# Fitting a minibinder to the helices of an Hpt domain

The target is an Hpt domain-containing protein from Salinimonas, and the sequence used may be just one domain of it. The site is a mostly helical surface, with hydrophobic side chains lying between charged ones. The binder is a 66-residue miniprotein.

Target sequence: MSDTPITFNREGALQRLMNNETLLNRILEIFFGQAETRLSDIRQDIQQGRYSDAQATTHGLKGSAGEVGAERLHRCLGDLEKALKENSAQAEELYKVAVVEYQQFSQQAR

Starting binder: SSKAERKAAKLRQKLLKLVEKAAKTIKSKDEARAWFERVLKENPGFSGLSGPFLEAVLEDFLDSVQ

In silico complex, binder last:
């Protein structure tokens, strides 16, 4: 398996769900119904200095991204989560990267 | 993949198999919803899985019963 993440690994996500395409489509629908609100909450918490709250939301979104095969988004949410745990100033830049990767995932998966 | 990710993958597959088996015997949506809630309450590992996954599994489960 390649260690280079791609924007959308649909086949990998399907395999982890025992090839249940209906289930994957339901998960994707729910993911897209929630993800933009989660990203907005993360941004607001970073802006207000609430890095622990931002980290918790990032952790949840990271797990969901992994489930749907959003590998690049999953990786950058992992980097963001680490920066938030460390109270690193890099969190703002890593958040912007996560938004870009989300948009690319959305274009491929919707 | 991390140890936590492999554990989550095993928990997801375990829950999916439990739901598949329950769908063969449970014949009402009210019973299915109660069963699913009880399984999550009795198995904290499952309740830690992602919200989109758990919601989708419940929807699929309810659609499989009358």
């Amino acid at each position: 398996m390649s260690d280079t993440p791609i924007t959308f690994n649909r086949e990998g996500a399907l395999q982890r769900l025992m090839n249940n395409e209906t289930l994957l489509n339901r998960i994707l629908e729910i993911f897209f119904g929630q993800a933009e609100t989660r990203l907005s909450d993360i941004r607001q918490d970073i802006q207000q200095g609430r890095y622990s709250d931002a980290q918790a939301t990032t952790h949840g979104l990271k797990g969901s991204a992994g489930e749907v095969g959003a590998e690049r988004l999953h990786r950058c949410l992992g980097d963001l989560e680490k920066a938030l745990k460390e109270n690193s100033a890099q969190a703002e830049e890593l958040y912007k990267v996560a938004v870009v990767e989300y948009q690319q995932f959305s274009q491929q998966a919707r | 993949s991390s140890k936590a990710e492999r554990k989550a993958a095993k928990l997801r597959q375990k829950l999916l198999k439990l739901v598949e088996k329950a769908a063969k015997t449970i014949k009402s949506k009210d019973e299915a919803r109660a069963w699913f809630e009880r399984v999550l309450k009795e198995n904290p590992g499952f309740s830690g899985l992602s919200g989109p996954f758990l919601e989708a599994v419940l929807e699929d489960f309810l659609d499989s019963v009358q």

Nothing here is measured in a lab: the structures and the effect of every replacement come from a model's predictions.

At the start, the binder's helix 4 lies across the target's Leu17, Leu23, Ile27 and Ile30, while its Glu59, Asp60 and Asp63 form salt bridges with the target's Arg26. From helix 1, Leu16 meets the target's Met18 and Leu23, and Arg12 pairs with the target's Glu67, which also takes a hydrogen bond from the binder's loop residue Ser50. Each round modifies the baseline, meaning the best design so far, and is compared with it. Replacements are always in the binder.

## Helix 4 and its surroundings

Round 1 makes E55Q, and predicted binding moves neither up nor down. The binder's Glu55 rests against the target's Ile30, and glutamine does the same. The two have nearly the same shape, so the charge appears to matter little here. The starting design remains the baseline.

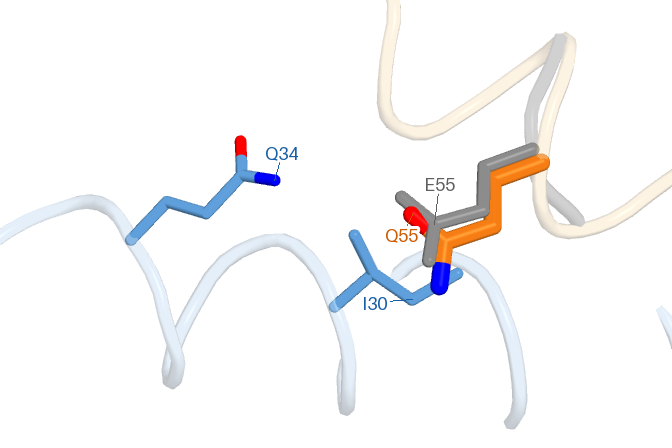
E55Q near the target's Ile30 and Gln34, with the old side chain gray, the new one orange and target residues blue. These views use one predicted model apiece and draw its polar contacts as dashes; the text goes by what most predictions agree on, which may be fewer bonds.

Round 2 combines A56M with E59G, which the model expects to impair binding severely. Ala56 normally sits against the target's Arg26 and Ile27, and Glu59 pairs with Arg26. The variant cannot be placed reliably on the target, so there are no new contacts to read, and this round alone cannot divide the blame.

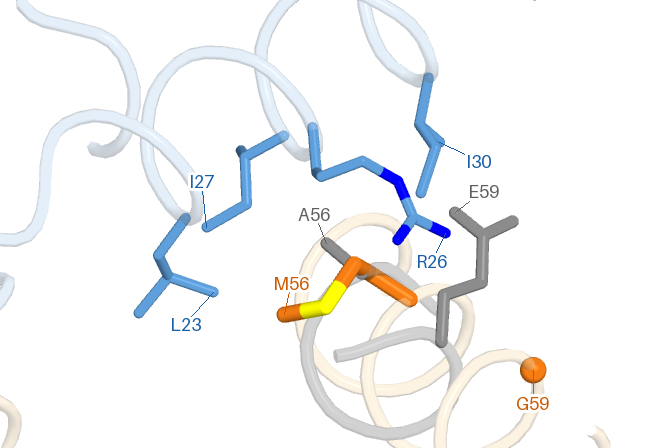
A56M and E59G, with the target's Leu23, Arg26, Ile27 and Ile30.

In round 3, P52F with V57M seems to hurt predicted binding. Pro52 contacts the target's Ile30, whereas phenylalanine also reaches Ile27, Phe31, Ser64, Glu67 and Val68. Met57, however, only grazes the target's Leu23, which valine sat against. Elsewhere, the binder's Arg12 trades its Glu67 salt bridge for a hydrogen bond to the backbone of the target's Arg16, Leu16 leaves Leu23, and Asp60 loses its bridge to Arg26. The wider local contact may come at the price of a disturbed fit overall.

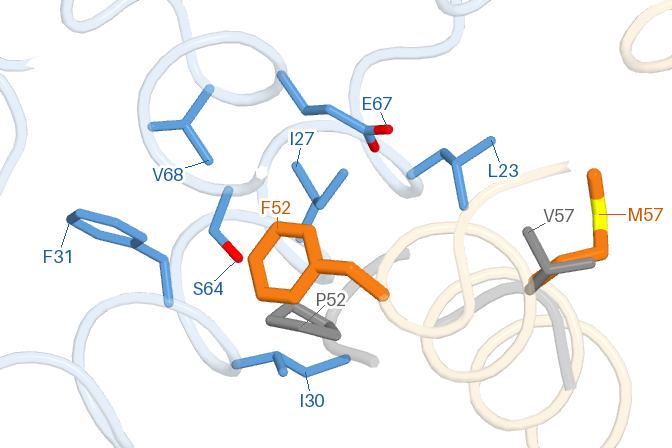
P52F and V57M, with the target's Leu23, Ile27, Ile30, Phe31, Ser64, Glu67 and Val68.

After A56Q in round 4, modelled binding falls far below the baseline. Alanine's methyl group lies against the target's Arg26 and Ile27, and with glutamine in its place the model finds no dependable arrangement. The likely problem is space, since a longer side chain would hold the helices apart.

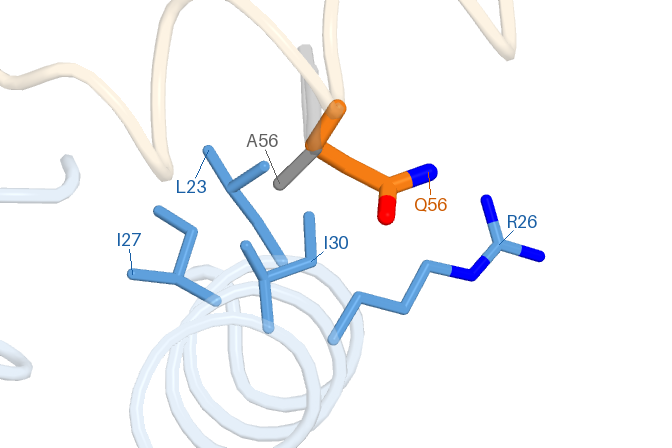
A56Q, with the target's Leu23, Arg26, Ile27 and Ile30.

Round 5 tests A56M alone, and it is predicted to weaken binding greatly. Again the alanine contacts give way to an uncertain complex. This replacement is therefore enough to produce a collapse like that of round 2. Methionine should suit the target's Ile27 chemically, which points to size as the trouble.

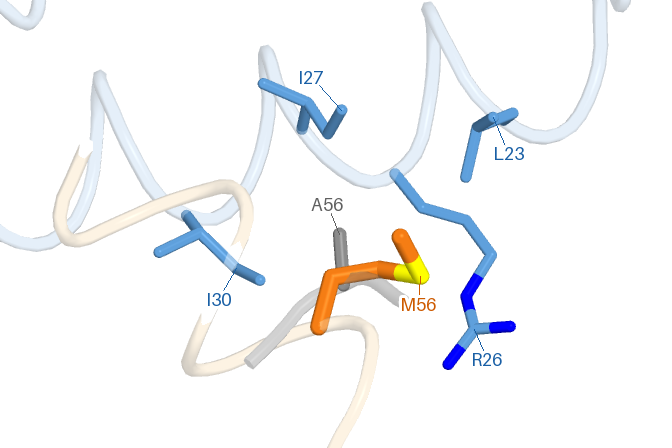
A56M, with the target's Leu23, Arg26, Ile27 and Ile30.

Round 6 pairs R12E with A56Q, and the computed result is much poorer binding, with no trustworthy placement. Glu12 puts a negative charge where arginine paired with the target's Glu67, which could be repulsive. But A56Q is already so damaging alone that we learn little about position 12.

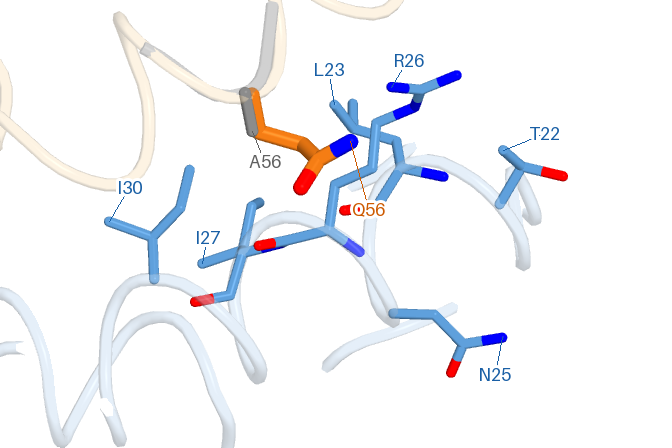
A56Q, with the variant laid onto the earlier design's pose, beside the target's Leu23, Arg26, Ile27 and Ile30.

Round 7 turns to helix 1 with E5D, leaving predicted binding where it was. The binder's Glu5 only brushes the target's His74, as does the shorter aspartate. Keeping the charge at such a peripheral position presumably gives the target little to notice.

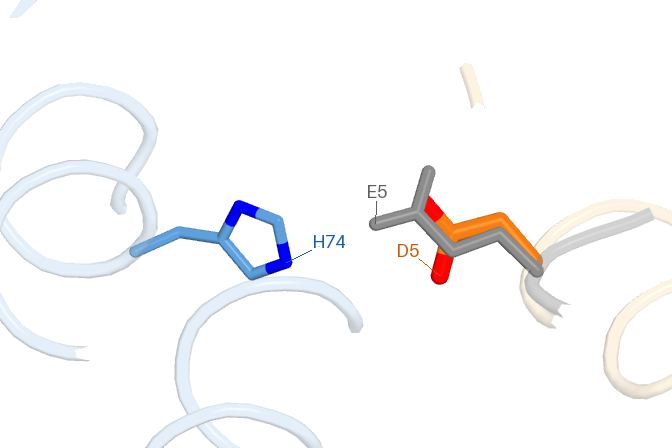
E5D, with the target's His74.

Round 8 brings A56E, which the model expects to damage binding badly. One might imagine glutamate pairing with the target's Arg26, which alanine already touches, but no credible complex emerges. Hydrophobic, neutral polar and acidic side chains have now all fared alike at position 56, and what they share is greater bulk than alanine.

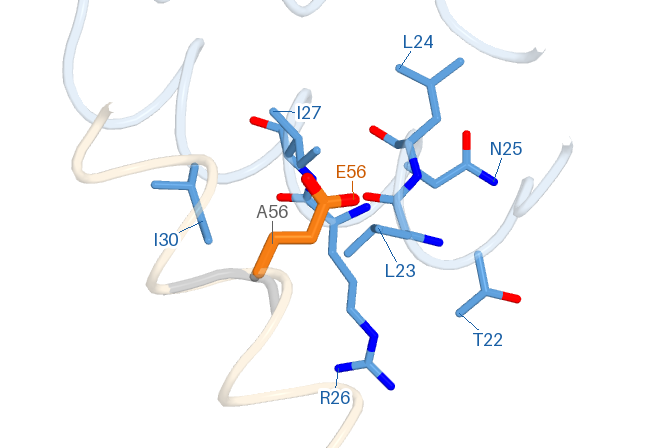
A56E, with the variant laid onto the earlier design's pose, beside the target's Leu23, Arg26, Ile27 and Ile30.

## Around the target's Arg26 and Leu23

E59F, in round 9, looks harmful to predicted binding. The binder's Glu59 forms a salt bridge with the target's Arg26, while phenylalanine lies against Arg26 and Ile30. An aromatic ring can associate with arginine, but here that apparently does not make up for the lost charge pair.

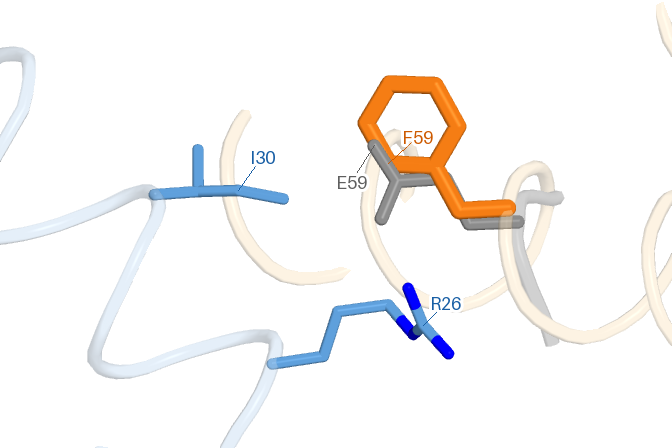
E59F, with the target's Arg26 and Ile30.

With E55F and D60W in round 10, modelled binding drops steeply. Phe55 keeps the contact that glutamate made with the target's Ile30. Trp60 gives up aspartate's bridge to Arg26 and settles against the target's Asn20 and Thr22. The binder also loses the Arg12 bridge to Glu67 and the Pro52 contact with Ile30. Those distant losses suggest that the added bulk shifts the binder, though either ring could be responsible.

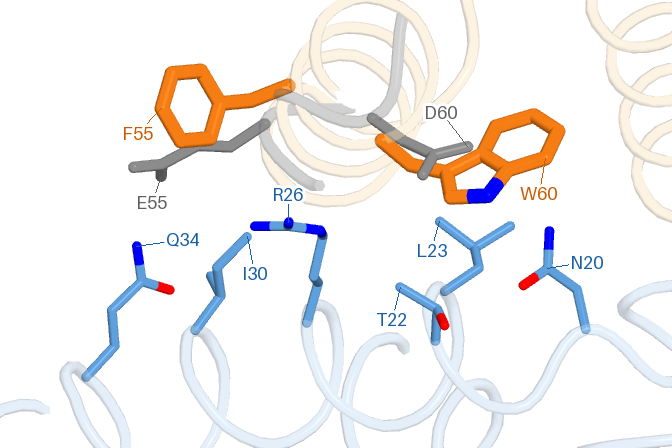
E55F and D60W, with the target's Asn20, Thr22, Leu23, Arg26, Ile30 and Gln34.

Round 11 makes L16E, which is expected to weaken binding. The binder's Leu16 nestles against the target's Met18 and Leu23, whereas glutamate merely skims Asn20 and Leu23. The binder's Phe53 gains a contact with Ile27, but that is not enough. A carboxylate prefers water and is probably a poor cover for this hydrophobic patch.

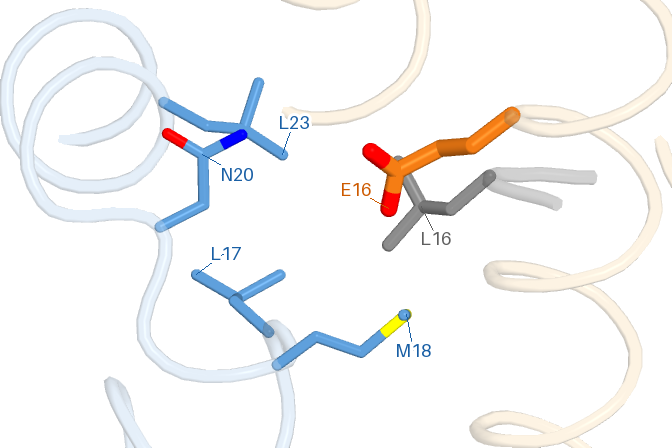
L16E, with the target's Leu17, Met18, Asn20 and Leu23.

In round 12, E5I with D60H carries a large predicted penalty. Position 5 stays marginal, brushing the target's Met1 instead of His74. His60 leans on Arg26 without aspartate's salt bridge, and the binder's Glu59 loses its bridge too, while Phe53 picks up Ile27. The disruption around Arg26 makes histidine the likelier cause, although it is not tested alone.

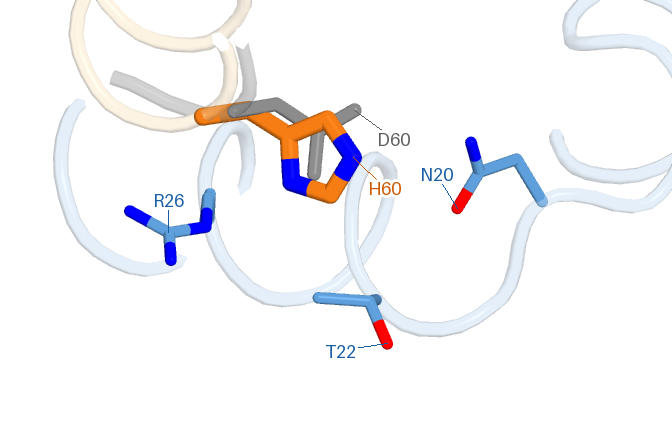
D60H, with the target's Asn20, Thr22 and Arg26.

After V57I in round 13, computed binding moves downward. Valine and isoleucine both sit against the target's Leu23, so the contacts do not explain the difference. There may be little room for an extra carbon, which would also fit the result with methionine in round 3.

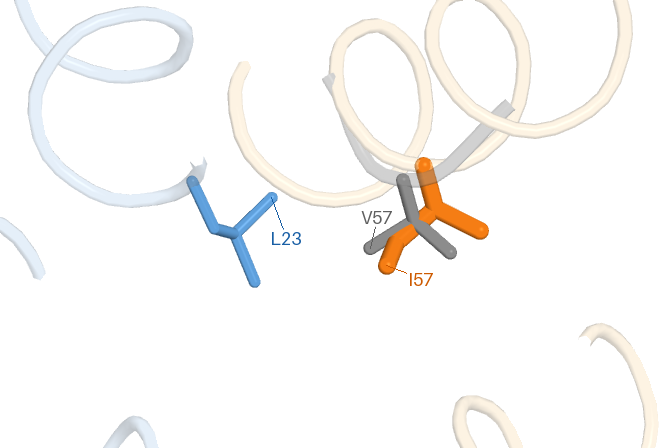
V57I, with the target's Leu23.

Round 14 combines S50A and D60V, and the pair is predicted to impair binding. Ala50 still touches the target's Glu67 but lacks serine's hydrogen-bonding hydroxyl. Val60 touches Arg26 but cannot form aspartate's salt bridge. Polar interactions disappear at both ends of the site, and their costs cannot be separated here. The baseline is still the starting design.

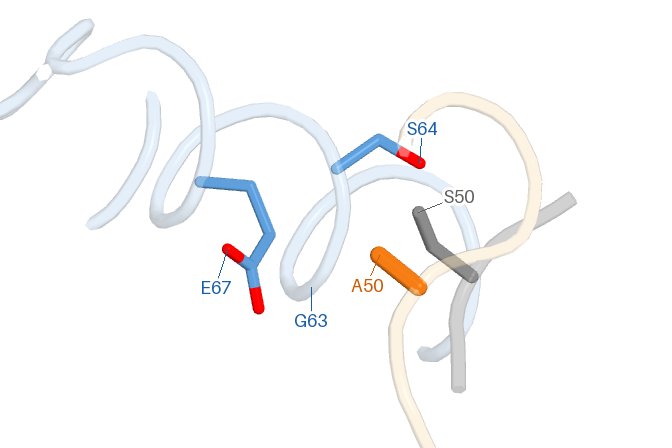
S50A, with the target's Gly63, Ser64 and Glu67.

## Along the contact face of helix 4

A56G, in round 15, seems to help predicted binding and becomes the baseline. Where alanine pressed against the target's Arg26 and Ile27, glycine makes only light contact with Leu23, Arg26, Ile27 and Ile30. The binder's Asp60 gains a hydrogen bond to the target's Asn20, while Leu16 loses Leu23 and Glu59 loses its Arg26 bridge. Glycine usually costs a helix some stability, but removing the methyl group may let the two surfaces settle together. That reading agrees with the results for every larger residue tried here.

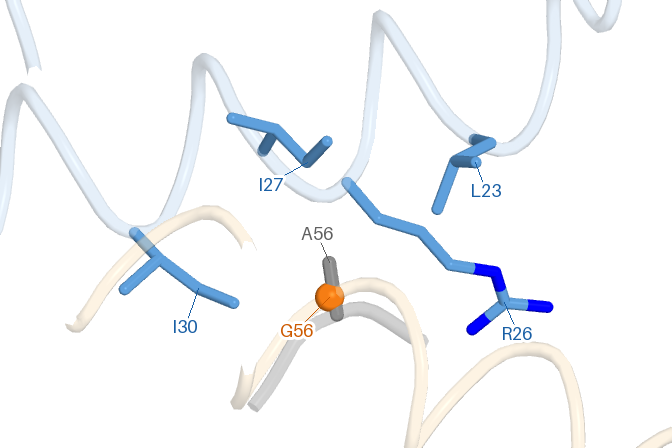
A56G, with the target's Leu23, Arg26, Ile27 and Ile30.

Round 16 adds F53Y and E59D, and modelled binding falls relative to the new baseline. Phe53 now contacts the target's Leu17 and Glu67, and tyrosine keeps these and adds Ile27. Asp59, like the glutamate it replaces, only glances off Arg26 and Ile30. The contacts offer no clear explanation, though a hydroxyl among hydrophobic neighbours or a shorter acid could each be costly. Neither replacement is kept.

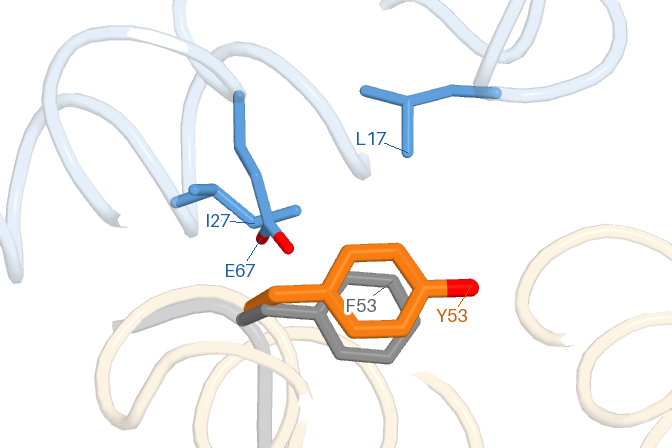
F53Y, with the target's Leu17, Ile27 and Glu67.

Round 17 brings P52I with E55Q, which the model expects to improve binding, and both are carried forward. In the baseline, Pro52 contacts the target's Ile30, Phe31 and Ser64, and isoleucine extends this to Ile27 and Glu67. Gln55 retains the Ile30 contact and the hydrogen bond to Gln34 that Glu55 makes in this background.

Elsewhere, the binder's Leu16 and Phe53 come against Leu23, and Glu59 against Arg26, while the Arg12 bridge to Glu67 and the Asp60 bond to Asn20 disappear. Better hydrophobic filling by isoleucine is a plausible cause, since E55Q was neutral in round 1. That was a different background, however, so the gain belongs to the pair.

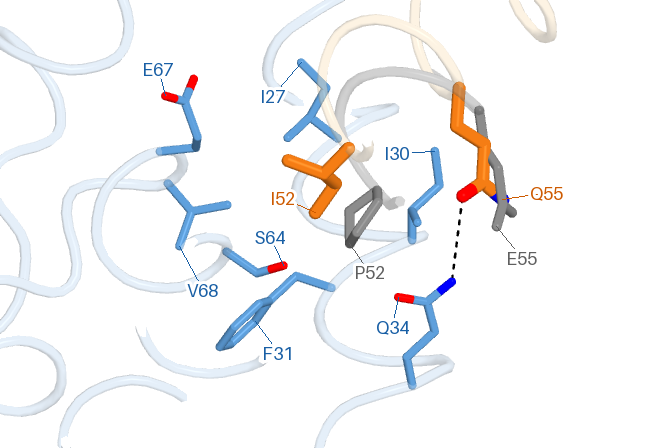
P52I and E55Q, with the target's Ile27, Ile30, Phe31, Gln34, Ser64, Glu67 and Val68.

In round 18, D60V alone appears to strengthen predicted binding and joins the baseline. Asp60 lies against the target's Leu23 and Arg26, with a salt bridge to the latter. Valine gives up the bridge, keeps both neighbours and adds Thr22. A compact nonpolar group may suit Leu23 better, while the binder's Glu59 and Asp63 satisfy the arginine's charge. The same replacement was part of the loss in round 14, so either S50A was responsible then or valine's benefit depends on the intervening changes.

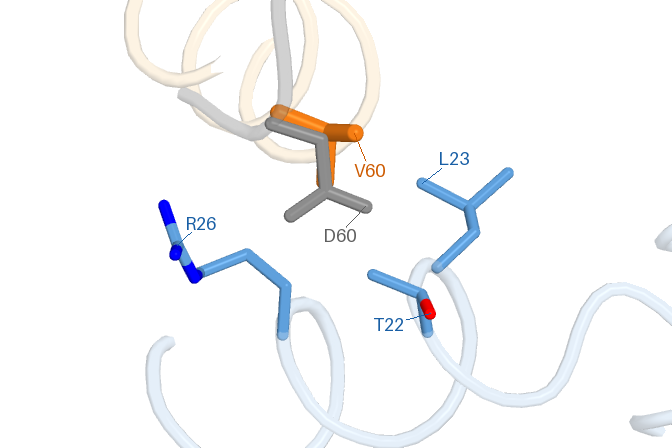
D60V, with the target's Thr22, Leu23 and Arg26.

## Helix 1 beside the target's Met18

After Q13K in round 19, predicted binding holds about level. The binder's Gln13 rests on the target's Met18, and lysine makes only faint contact with it. This edge contact probably contributes little, and the baseline keeps glutamine.

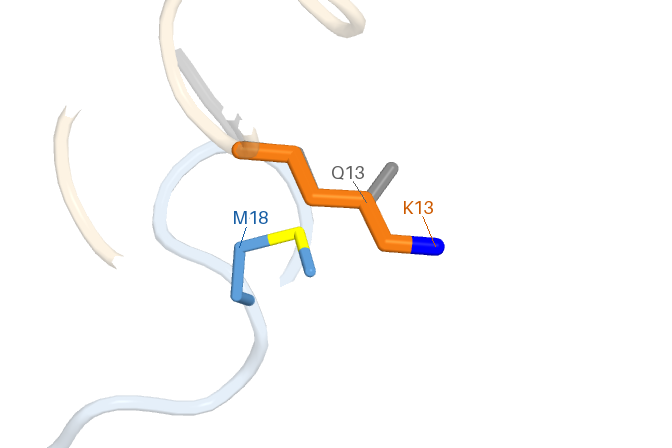
Q13K, with the target's Met18.

## What this target wants from a binder

The best design overall is that of round 18, carrying P52I, E55Q, A56G and D60V. Its interface is modelled with confidence, and its predicted binding is far better than at the start.

Final binder: SSKAERKAAKLRQKLLKLVEKAAKTIKSKDEARAWFERVLKENPGFSGLSGIFLQGVLEVFLDSVQ

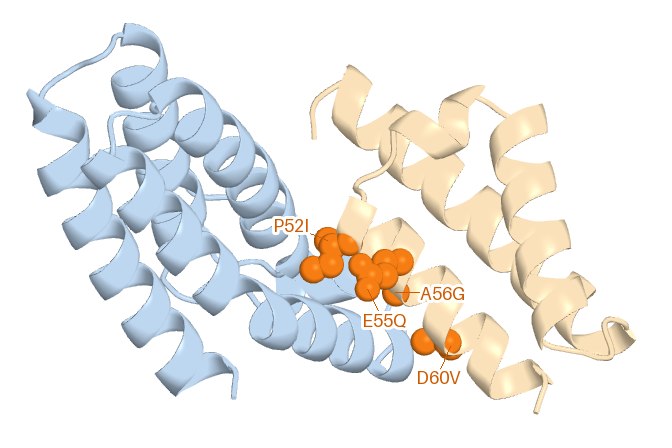
The whole final complex, with the target pale blue, the binder pale orange and the side chains that differ from the start as orange spheres.

The predictions favor a closely seated helix 4 with hydrophobic side chains of modest size. Binder position 56 is the clearest constraint, with glycine preferred to alanine. The best design has Ile52 against the target's Ile27, Ile30 and Phe31, and Phe53 against Leu17 and Leu23. The binder's Val57, Val60 and Leu16 also gather around Leu23, with Leu16 covering Met18 as well.

Around that core, the favored design has polar partners for the target's polar groups. The binder's Glu59 and Asp63 pair with Arg26, Ser50 hydrogen-bonds to Glu67, Gln55 to Gln34, and Arg12 to the backbone of Arg16. Most of these are not tested individually, and not every salt bridge needs keeping, since the original ones from Arg12 and Asp60 are gone. Binder positions 5 and 13 tolerate the mild changes tried.

Above all, the predictions argue against anything larger than alanine at binder position 56. They also disfavor an acid at 16, a larger side chain at 57 and phenylalanine at 59. Rings at 52, 55 and 60 are suspect too, though they appear only in combinations. On this surface, extra contacts seem to help only when the rest of the binder can still sit close.